Side-chain swaps in a minibinder against a PPC domain-containing protein

The binder covers a patch of strands and loops on a PPC domain-containing protein from Synergistales, where aromatic and aliphatic side chains lie among lysines and glutamates, with a helix at one edge. All structures and binding outcomes described here are computed predictions, not measurements.

Target sequence: MSDKIIYARDDNYLIVRLRDGDDFFETLLSLLKKEDIKSAVLVSSVGMMRDVELGWFSGEEYIKKSFEEPMELLSLTGSVNETEEGKIFLHLHAVLGSSDLTTAGGHLFKATVHQTNELVFLLPTNINLKRLKEGEGLLRLFPERKK

Starting 83-residue minibinder: GGKGLYDPSPKELEENKKFVRKLLQEIYDKYAKNPSEETFKKFRKAINIMRDELLIILQDAESKKFIEEEVQELLEEYKKLLQ

Backbone model:
């Protein structure tokens, strides 16, 4: 674990500050693994991202577009889920603001943290968020009550 | 980029590969029972979607390379069924 990750956790919250230059997914996934967090809901996000890849699902494929320039992270929503095999799946959609204040949004595939990302996760007490294969190759959310 | 932040152990890498094979093979087996140009199009779409989801789940370079190679191999195997 890089000593770049600044975070605090209690029973129902994880609050994280990611640093400039961090690979967003790699760094966040490493923290989630370290803390043994398999179910979470992203409830707040502020910061900036660069080298972003967004996707739009056509019903048949993801159409992807890359944005190298730094952009404002205007919205980041989604959840942390566990596959049947115990892998962590981060399903996130983002809206990002460009330097000319136009926006682009979609399924987040890749990002580098620019300046800072400040994230708040809600950790459910009695709910597991499972990610199971359903239909034609998509992993779908299946909430499940613990015990 | 950020290779090595949480590189998997050799055992974890083997577990990642088994995970990838399982999910991709399940898609292949579903469509390959009835090989046709129509089912190939459906297979290609489904396996490409799963590839993209797997690339989010597994972030290390070796796993990403394996995902791409396995997808390509299964696409080639399916095409052989259509000859």
């Amino acid at each position: 674990m890089s000593d770049k990750i600044i975070y605090a956790r209690d029973d129902n919250y994880l609050i994280v500050r990611l640093r400039d230059g961090d690979d967003f997914f790699e760094t966040l996934l490493s923290l989630l693994k370290k803390e043994d967090i398999k179910s979470a809901v992203l409830v707040s996000s502020v910061g900036m991202m660069r080298d972003v890849e967004l996707g739009w699902f056509s019903g048949e494929e993801y159409i992807k577009k890359s944005f190298e320039e730094p952009m404002e992270l205007l919205s980041l929503t989604g959840s942390v889920n566990e596959t049947e095999e115990g892998k962590i799946f981060l399903h996130l959609h983002a809206v990002l603001g460009s330097s000319d204040l136009t926006t682009a949004g979609g399924h987040l595939f890749k990002a580098t943290v620019h300046q800072t990302n400040e994230l708040v996760f809600l950790l459910p007490t009695n709910i597991n968020l499972k990610r199971l294969k359903e239909g034609e190759g998509l992993l779908r959310l299946f909430p499940e009550r613990k015990k | 980029g950020g290779k090595g932040l949480y590189d998997p152990s050799p055992k974890e890498l083997e577990e990642n590969k088994k995970f990838v094979r399982k999910l991709l093979q399940e898609i292949y087996d579903k469509y390959a029972k009835n090989p046709s140009e129509e089912t190939f199009k459906k297979f290609r779409k489904a396996i490409n979607i799963m590839r993209d989801e797997l690339l989010i789940i597994l972030q290390d370079a070796e796993s990403k390379k394996f995902i791409e190679e396995e997808v390509q191999e299964l696409l080639e195997e399916y095409k052989k069924l259509l000859q």

At the start, the binder's second helix supplies most of the interface. Its I49 rests on target F57, E60 and L138, its E53 on target L138 and L139, and its I56 on target F89, H107 and F109. The first helix passes target E85 and K87. Each step applies one or more swaps to the best design so far.

Step 1 is I56W, in the second helix. With this swap in place, the target is predicted to be engaged less well than by the starting design. Isoleucine lies against the rings of target F89, H107 and F109, whereas the tryptophan variant cannot be placed reliably, so its contacts offer no explanation. The swap is dropped.

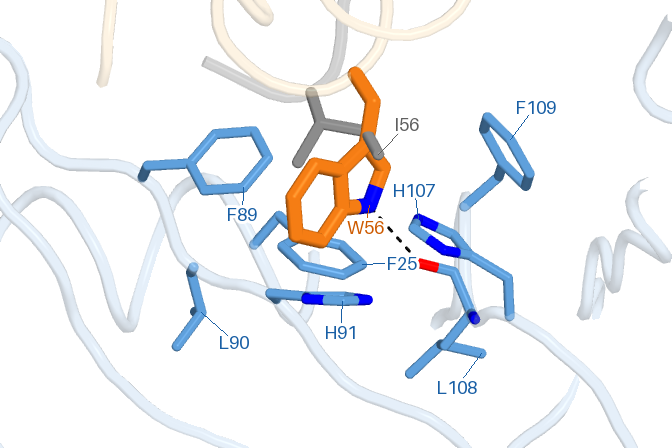
I56W near target F89, H107 and F109, with the old side chain in gray, the new one in orange and target residues in blue. Only one of the repeated predictions is pictured each time, with dashes for its possible hydrogen bonds; only those that persist from model to model count as bonds in the text.

In step 2, the D7G variant is predicted to bind more strongly. Position 7, in the binder's opening loop, makes no lasting target contact as either residue, but the binder shifts. Its I56 gains target Y62, I57 gains target T83 and Q59 gains target F89, while L5 leaves the target helix and K22 loses its salt bridge to target E85. Glycine may act indirectly, by letting the loop bend more freely. D7G is carried forward.

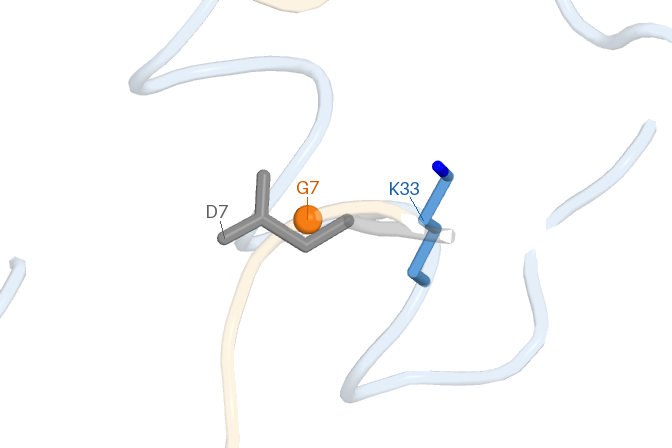
D7G near target K33, with the old binder laid onto the new pose.

In step 3, F19S+K45A makes for an essentially unchanged binder in the prediction. Serine gives up the first helix's contact with target E85, and alanine removes the second helix's salt bridge to target E60. Binder I57 meanwhile trades target T83 and F89 for K87 and L139. The lost contacts seem dispensable, or else are offset by this rearrangement. Neither swap is kept.

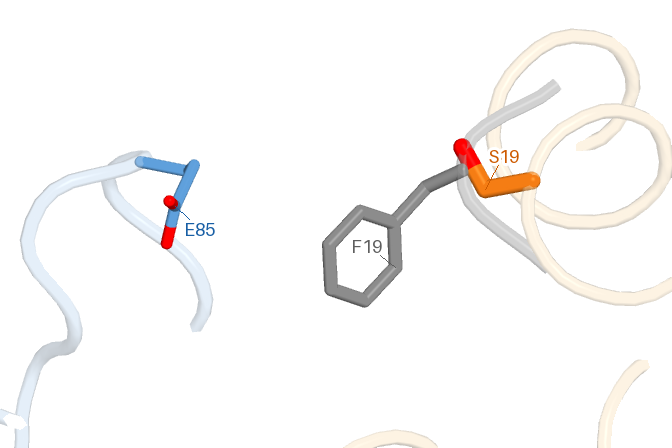
F19S beside target E85.

The K3R+E53N mutant of step 4 is expected to bind about as well as the best design so far. Position 3, in the opening loop, has no stable target partner either way. In the second helix, E53 only grazes target K133, whereas asparagine hydrogen-bonds to the backbone of target G137 and lies against L139. The binder shifts, and its K45 exchanges a salt bridge with target E60 for one with E136. Gains and losses may cancel, and the pair is set aside.

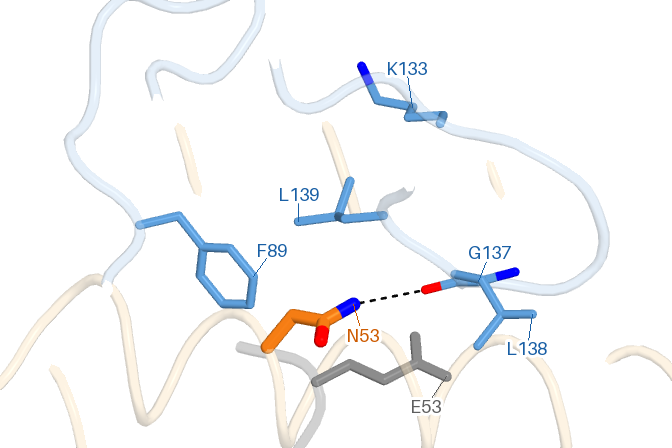
E53N with target K133, G137, L138 and L139.

In step 5, the L58F+D60E variant is predicted to perform on par with the best design so far. Both positions lie in the loop after the second helix. Phenylalanine leans on target K87 as leucine does, and the longer glutamate reaches target L29 and forms a salt bridge with K87. Binder E12 also pairs with that lysine, but contacts with target E85 and T83 are lost. The added salt bridges bring no net benefit, and the swaps are not kept.

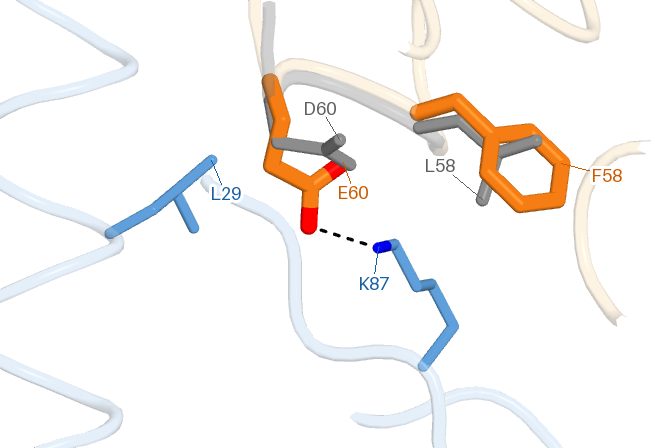
L58F+D60E beside target L29 and K87.

Step 6 is I49N+Q59F. With these in place, predicted engagement of the target is far worse. Beforehand, binder I49 touches target E60 and E61, while Q59, in the loop after the second helix, sits against target F25, F89 and L90 and hydrogen-bonds to the L90 backbone. The variant has no dependable placement. Phenylalanine's side chain cannot make that bond, a plausible cause, although I49N may contribute. Both are discarded.

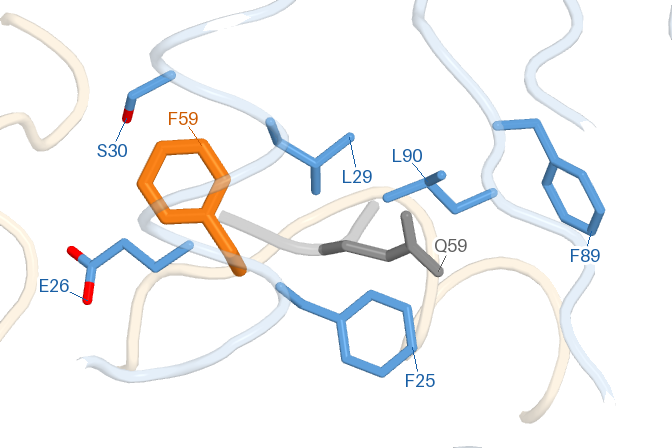
Q59F among target F25, L29, F89 and L90.

The Q59L+A61Y variant of step 7 is predicted to bind much less strongly. Binder A61, at the start of the third helix, only brushes target E26, and tyrosine adds considerable bulk there. Leucine is close to glutamine in size but lacks the amide that can bond to target L90. No trustworthy complex emerges. Together with step 6, this suggests that the amide matters, though neither step changes Q59 alone. The pair is dropped.

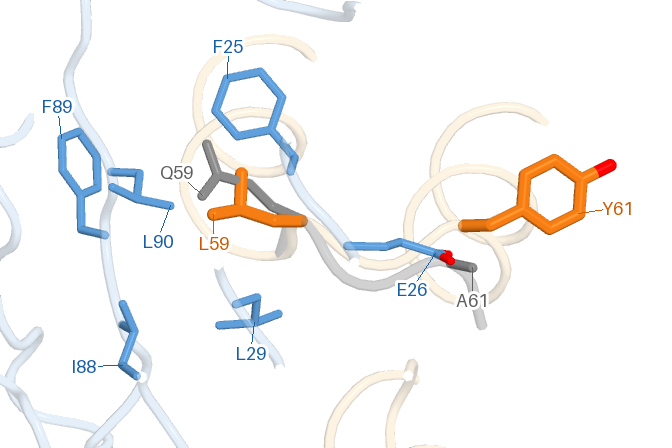
Q59L+A61Y with target F25, E26, F89 and L90.

In step 8, E53A makes for a far worse predicted binder. The glutamate has only a glancing contact with target K133, yet the alanine variant finds no well-defined position on the target. That contact does not explain so large a loss. Since asparagine is tolerated in step 4, this part of the second helix may need a polar side chain longer than alanine. E53 stays.

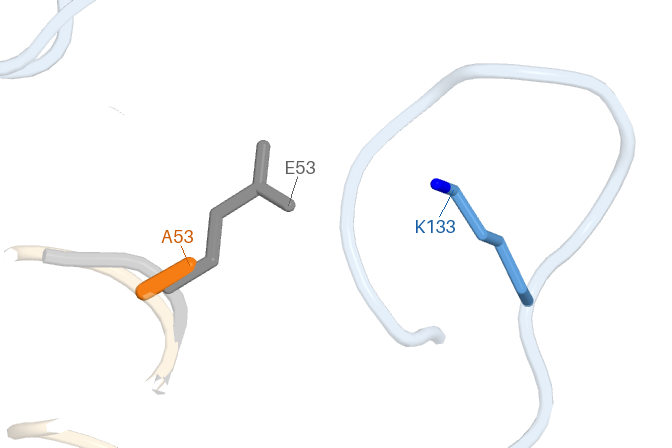
E53A near target K133, with the variant laid onto the earlier design's pose.

The Y6V+I56L mutant of step 9 is expected to bind less avidly than the best design so far. Valine loses the opening loop's contact with target S30. Leucine keeps target F89, H107 and F109 but exchanges Y62 for F25. As the binder shifts, its I49 gains target F57 and L138, while the salt bridge to target E60 breaks. Either the smaller loop residue or leucine's different branching could be responsible, and neither is kept.

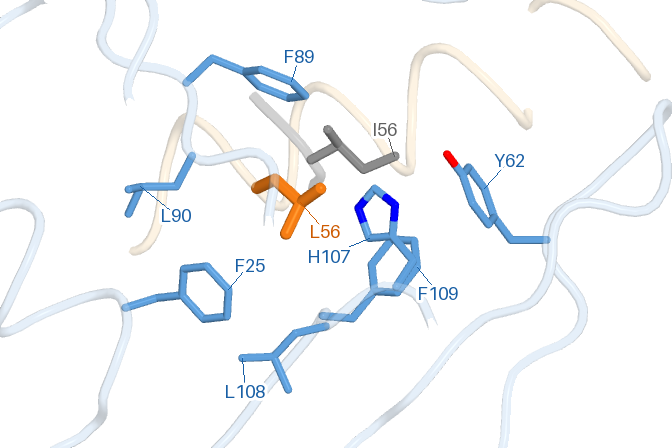
I56L among target F25, Y62, F89, H107 and F109.

In step 10, the G7E+I56D variant is predicted to perform worse than the best design so far. Glutamate 7, like glycine, finds no steady partner. Aspartate 56 retains target F89 and hydrogen-bonds to H107 but loses Y62 and F109, and in the shifted complex binder Q59 loses its bond to target L90. A short, charged side chain probably suits these rings poorly, though removing the glycine may also cost something. Both swaps are dropped.

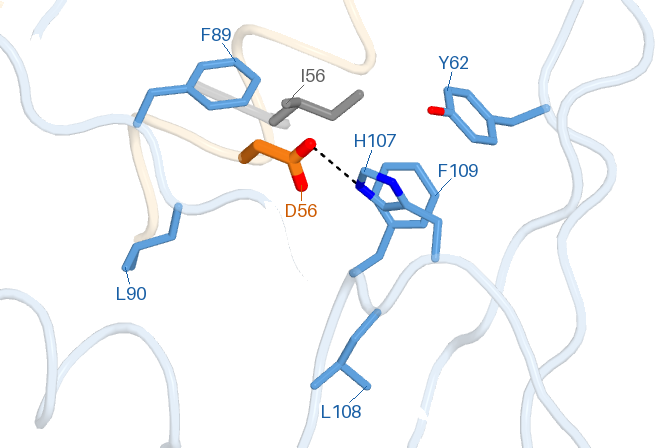
I56D among target Y62, F89, H107 and F109.

Step 11 is G7W+I56L. With this pair in place, the modelled engagement is worse than that of the best design so far. Tryptophan in the opening loop picks up no lasting contact. The binder moves, its leucine holds only target F89 among isoleucine's former partners, and its I57 leaves target T83. Reduced coverage of the aromatic patch may explain the result, but leucine is again not tested alone. The pair is discarded.

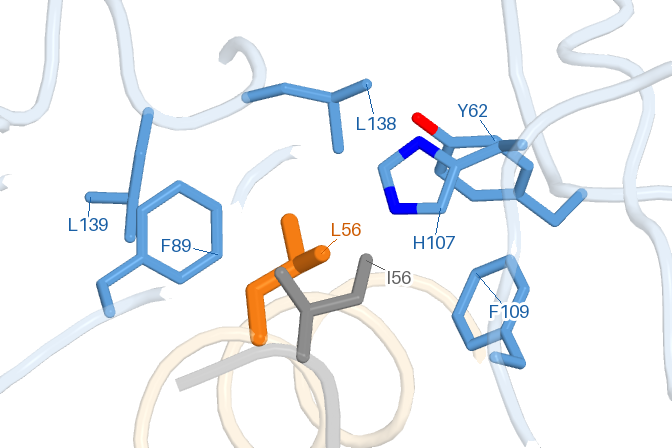
I56L with target Y62, F89, H107, F109, L138 and L139.

In step 12, the I57F variant is predicted to bind far less strongly. Isoleucine, at the end of the second helix, fits against target T83 and F89, and with phenylalanine the binder's placement becomes uncertain. The loss belongs to this swap alone, and a reasonable inference is that the site cannot accommodate a rigid ring. I57 is retained.

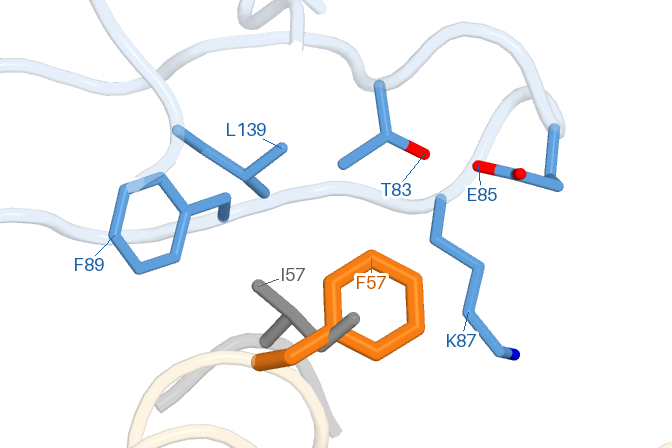
I57F near target T83, K87 and F89.

In step 13, I49Y makes for a binder of about the same predicted strength. Isoleucine on the second helix lies along target E60 and E61, whereas tyrosine meets the rings of target F57 and Y62. The position apparently accepts either set of neighbors, with no clear reward for aromatic contact. The swap is not adopted.

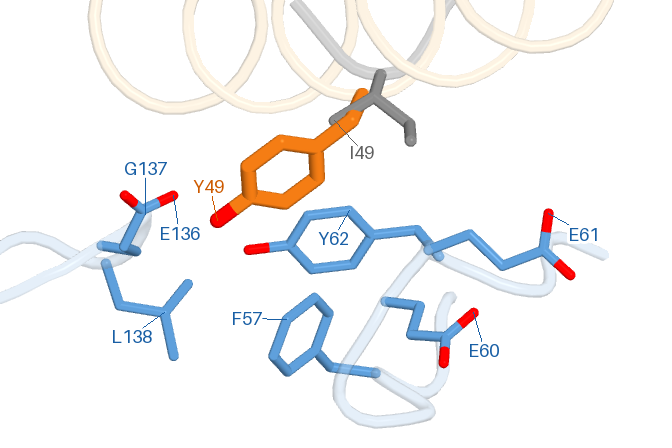
I49Y with target F57, E60, E61 and Y62.

The F19M+L23F mutant of step 14 is expected to bind more avidly than the best design so far. Both positions are on the first helix. Methionine keeps the contact with target E85 and adds K87, while phenylalanine 23 just reaches E85 where leucine had no stable contact. Binder E15 gains a salt bridge to target K87. The pair may fit better along the hydrocarbon stems of these charged side chains, though the credit cannot be divided. Both swaps join D7G.

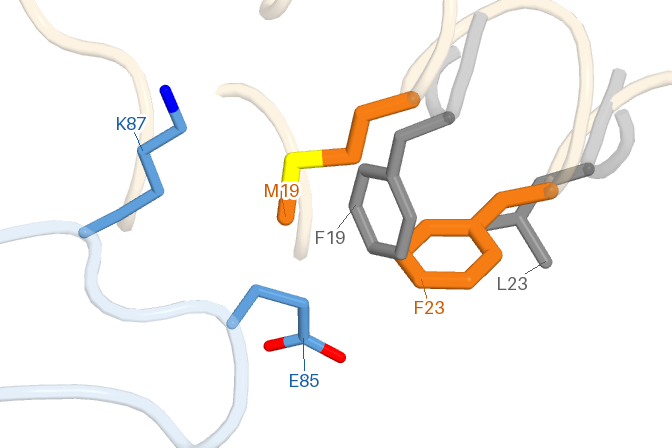
F19M+L23F beside target E85 and K87.

In step 15, the I56W+K64F variant is predicted to perform far worse than the best design so far. Tryptophan keeps target F89, H107 and F109 and exchanges Y62 for H91. On the third helix, binder K64 hydrogen-bonds to the backbone of target F109, whereas phenylalanine simply rests against target K110. Salt bridges from binder E15 and E53 to target K87 and K133 also disappear. These polar losses may outweigh the new packing, and the pair is dropped.

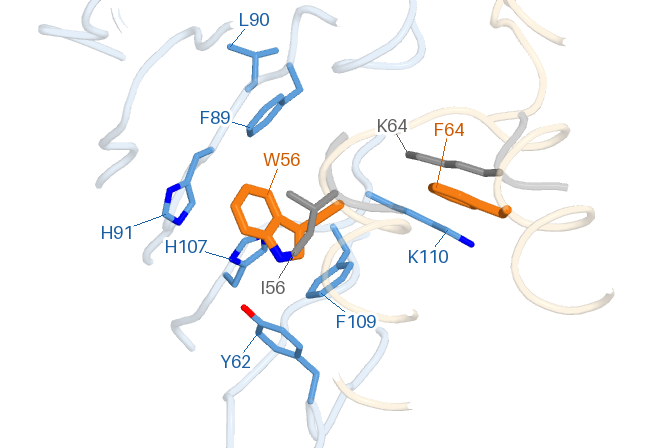
I56W+K64F with target F89, H91, H107, F109 and K110.

Step 16 is E53D+I56N. With these second-helix swaps in place, the target is predicted to be engaged less well. The shorter aspartate gives up the salt bridge to target K133, instead touching F89, L138 and L139 and bonding to the L139 backbone. Asparagine keeps target F89, hydrogen-bonds to H107 and makes a backbone-to-backbone bond with L90, but loses Y62 and F109. As in step 10, new hydrogen bonds seem not to repay the lost packing and salt bridges. Neither swap is kept.

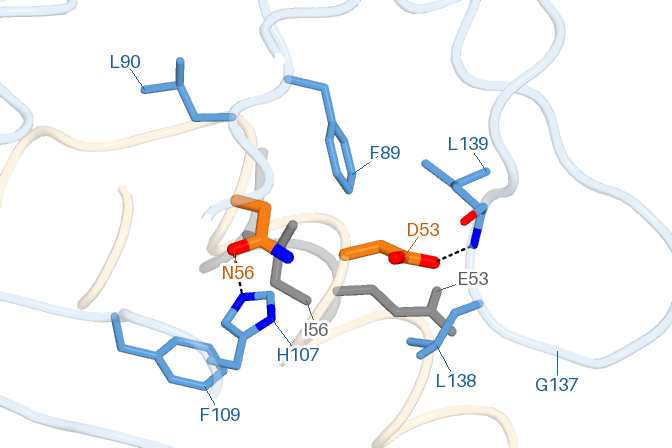
E53D+I56N with target F89, L90, H107, L138 and L139.

In step 17, the M50Q+I56W variant is predicted to bind far more strongly. Position 50, on the second helix, only skims target K133 as either residue. Tryptophan hydrogen-bonds to target Y62 and spreads across Y62, F89, H91, H107, L138 and L139, leaving F109. Binder R51 gains a salt bridge to target E61, while binder E15 and D52 lose theirs to target K87 and K64.

The indole ring plausibly links the aromatic patch to the target's leucine-bearing loop while also satisfying its own hydrogen-bond donor. Yet I56W fares worse alone in step 1, on the starting design, and far worse with K64F in step 15. Its value therefore seems to depend on the surrounding sequence, and M50Q may matter in a way its contacts do not show. Both swaps are carried forward.

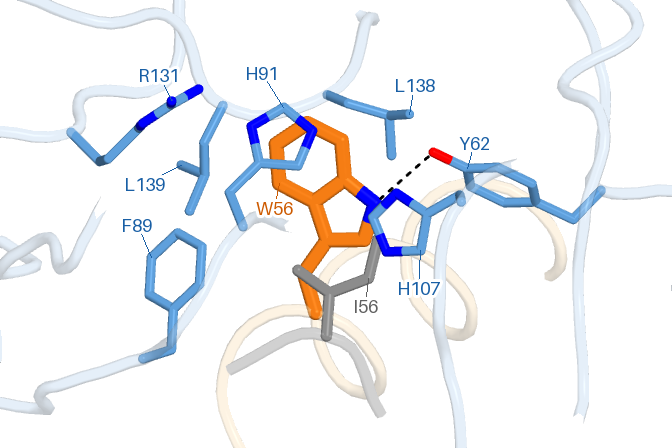
I56W among target Y62, F89, H91, H107, L138 and L139.

In step 18, L55F makes for a binder that is predicted to be about unchanged. Leucine and phenylalanine at this second-helix position both lie against target F109, so the ring finds no new partner, and binder E68 loses its salt bridge to target K64. L55 stays.

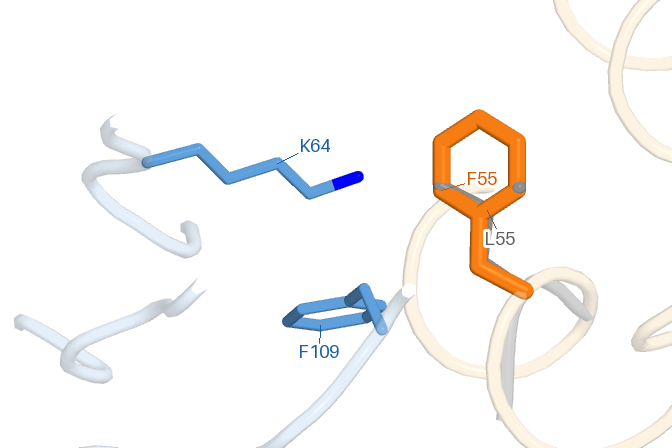
L55F near target K64 and F109.

The best design overall is that of step 17, which carries D7G+F19M+L23F+M50Q+I56W. It is predicted to bind far better than the starting design, and its interface is modelled with confidence.

Final sequence: GGKGLYGPSPKELEENKKMVRKFLQEIYDKYAKNPSEETFKKFRKAINIQRDELLWILQDAESKKFIEEEVQELLEEYKKLLQ

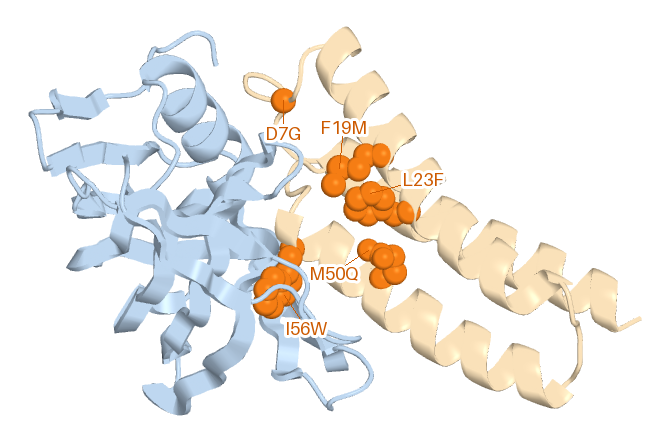
The whole final complex, with the target in pale blue, the binder in pale orange and the side chains that differ from the start as orange spheres.

The predictions favor a binder whose second helix and following loop cover the aromatic patch around target F89. Binder position 56 does best with a large, mostly nonpolar side chain. Tryptophan is favored alongside Q50 and K64, where it reaches target Y62, L138 and L139, but not in every background, and variants carrying leucine, aspartate or asparagine all fare worse than those with isoleucine. Nearby on the binder, the models favor a polar residue such as glutamate or asparagine at 53, isoleucine at 57, and glutamine at 59 bonded to the target backbone. Binder K64 makes another such bond.

Around this core, the predictions favor glycine at binder position 7 and the M19 and F23 pair facing target E85 and K87. Aromatic residues at binder positions 49, 55 and 58 are tolerated without evident gain. The changes they most disfavor are alanine at 53, phenylalanine at 57 and, on the evidence of paired swaps only, hydrophobic replacements for the hydrogen-bonding residues at 59 and 64.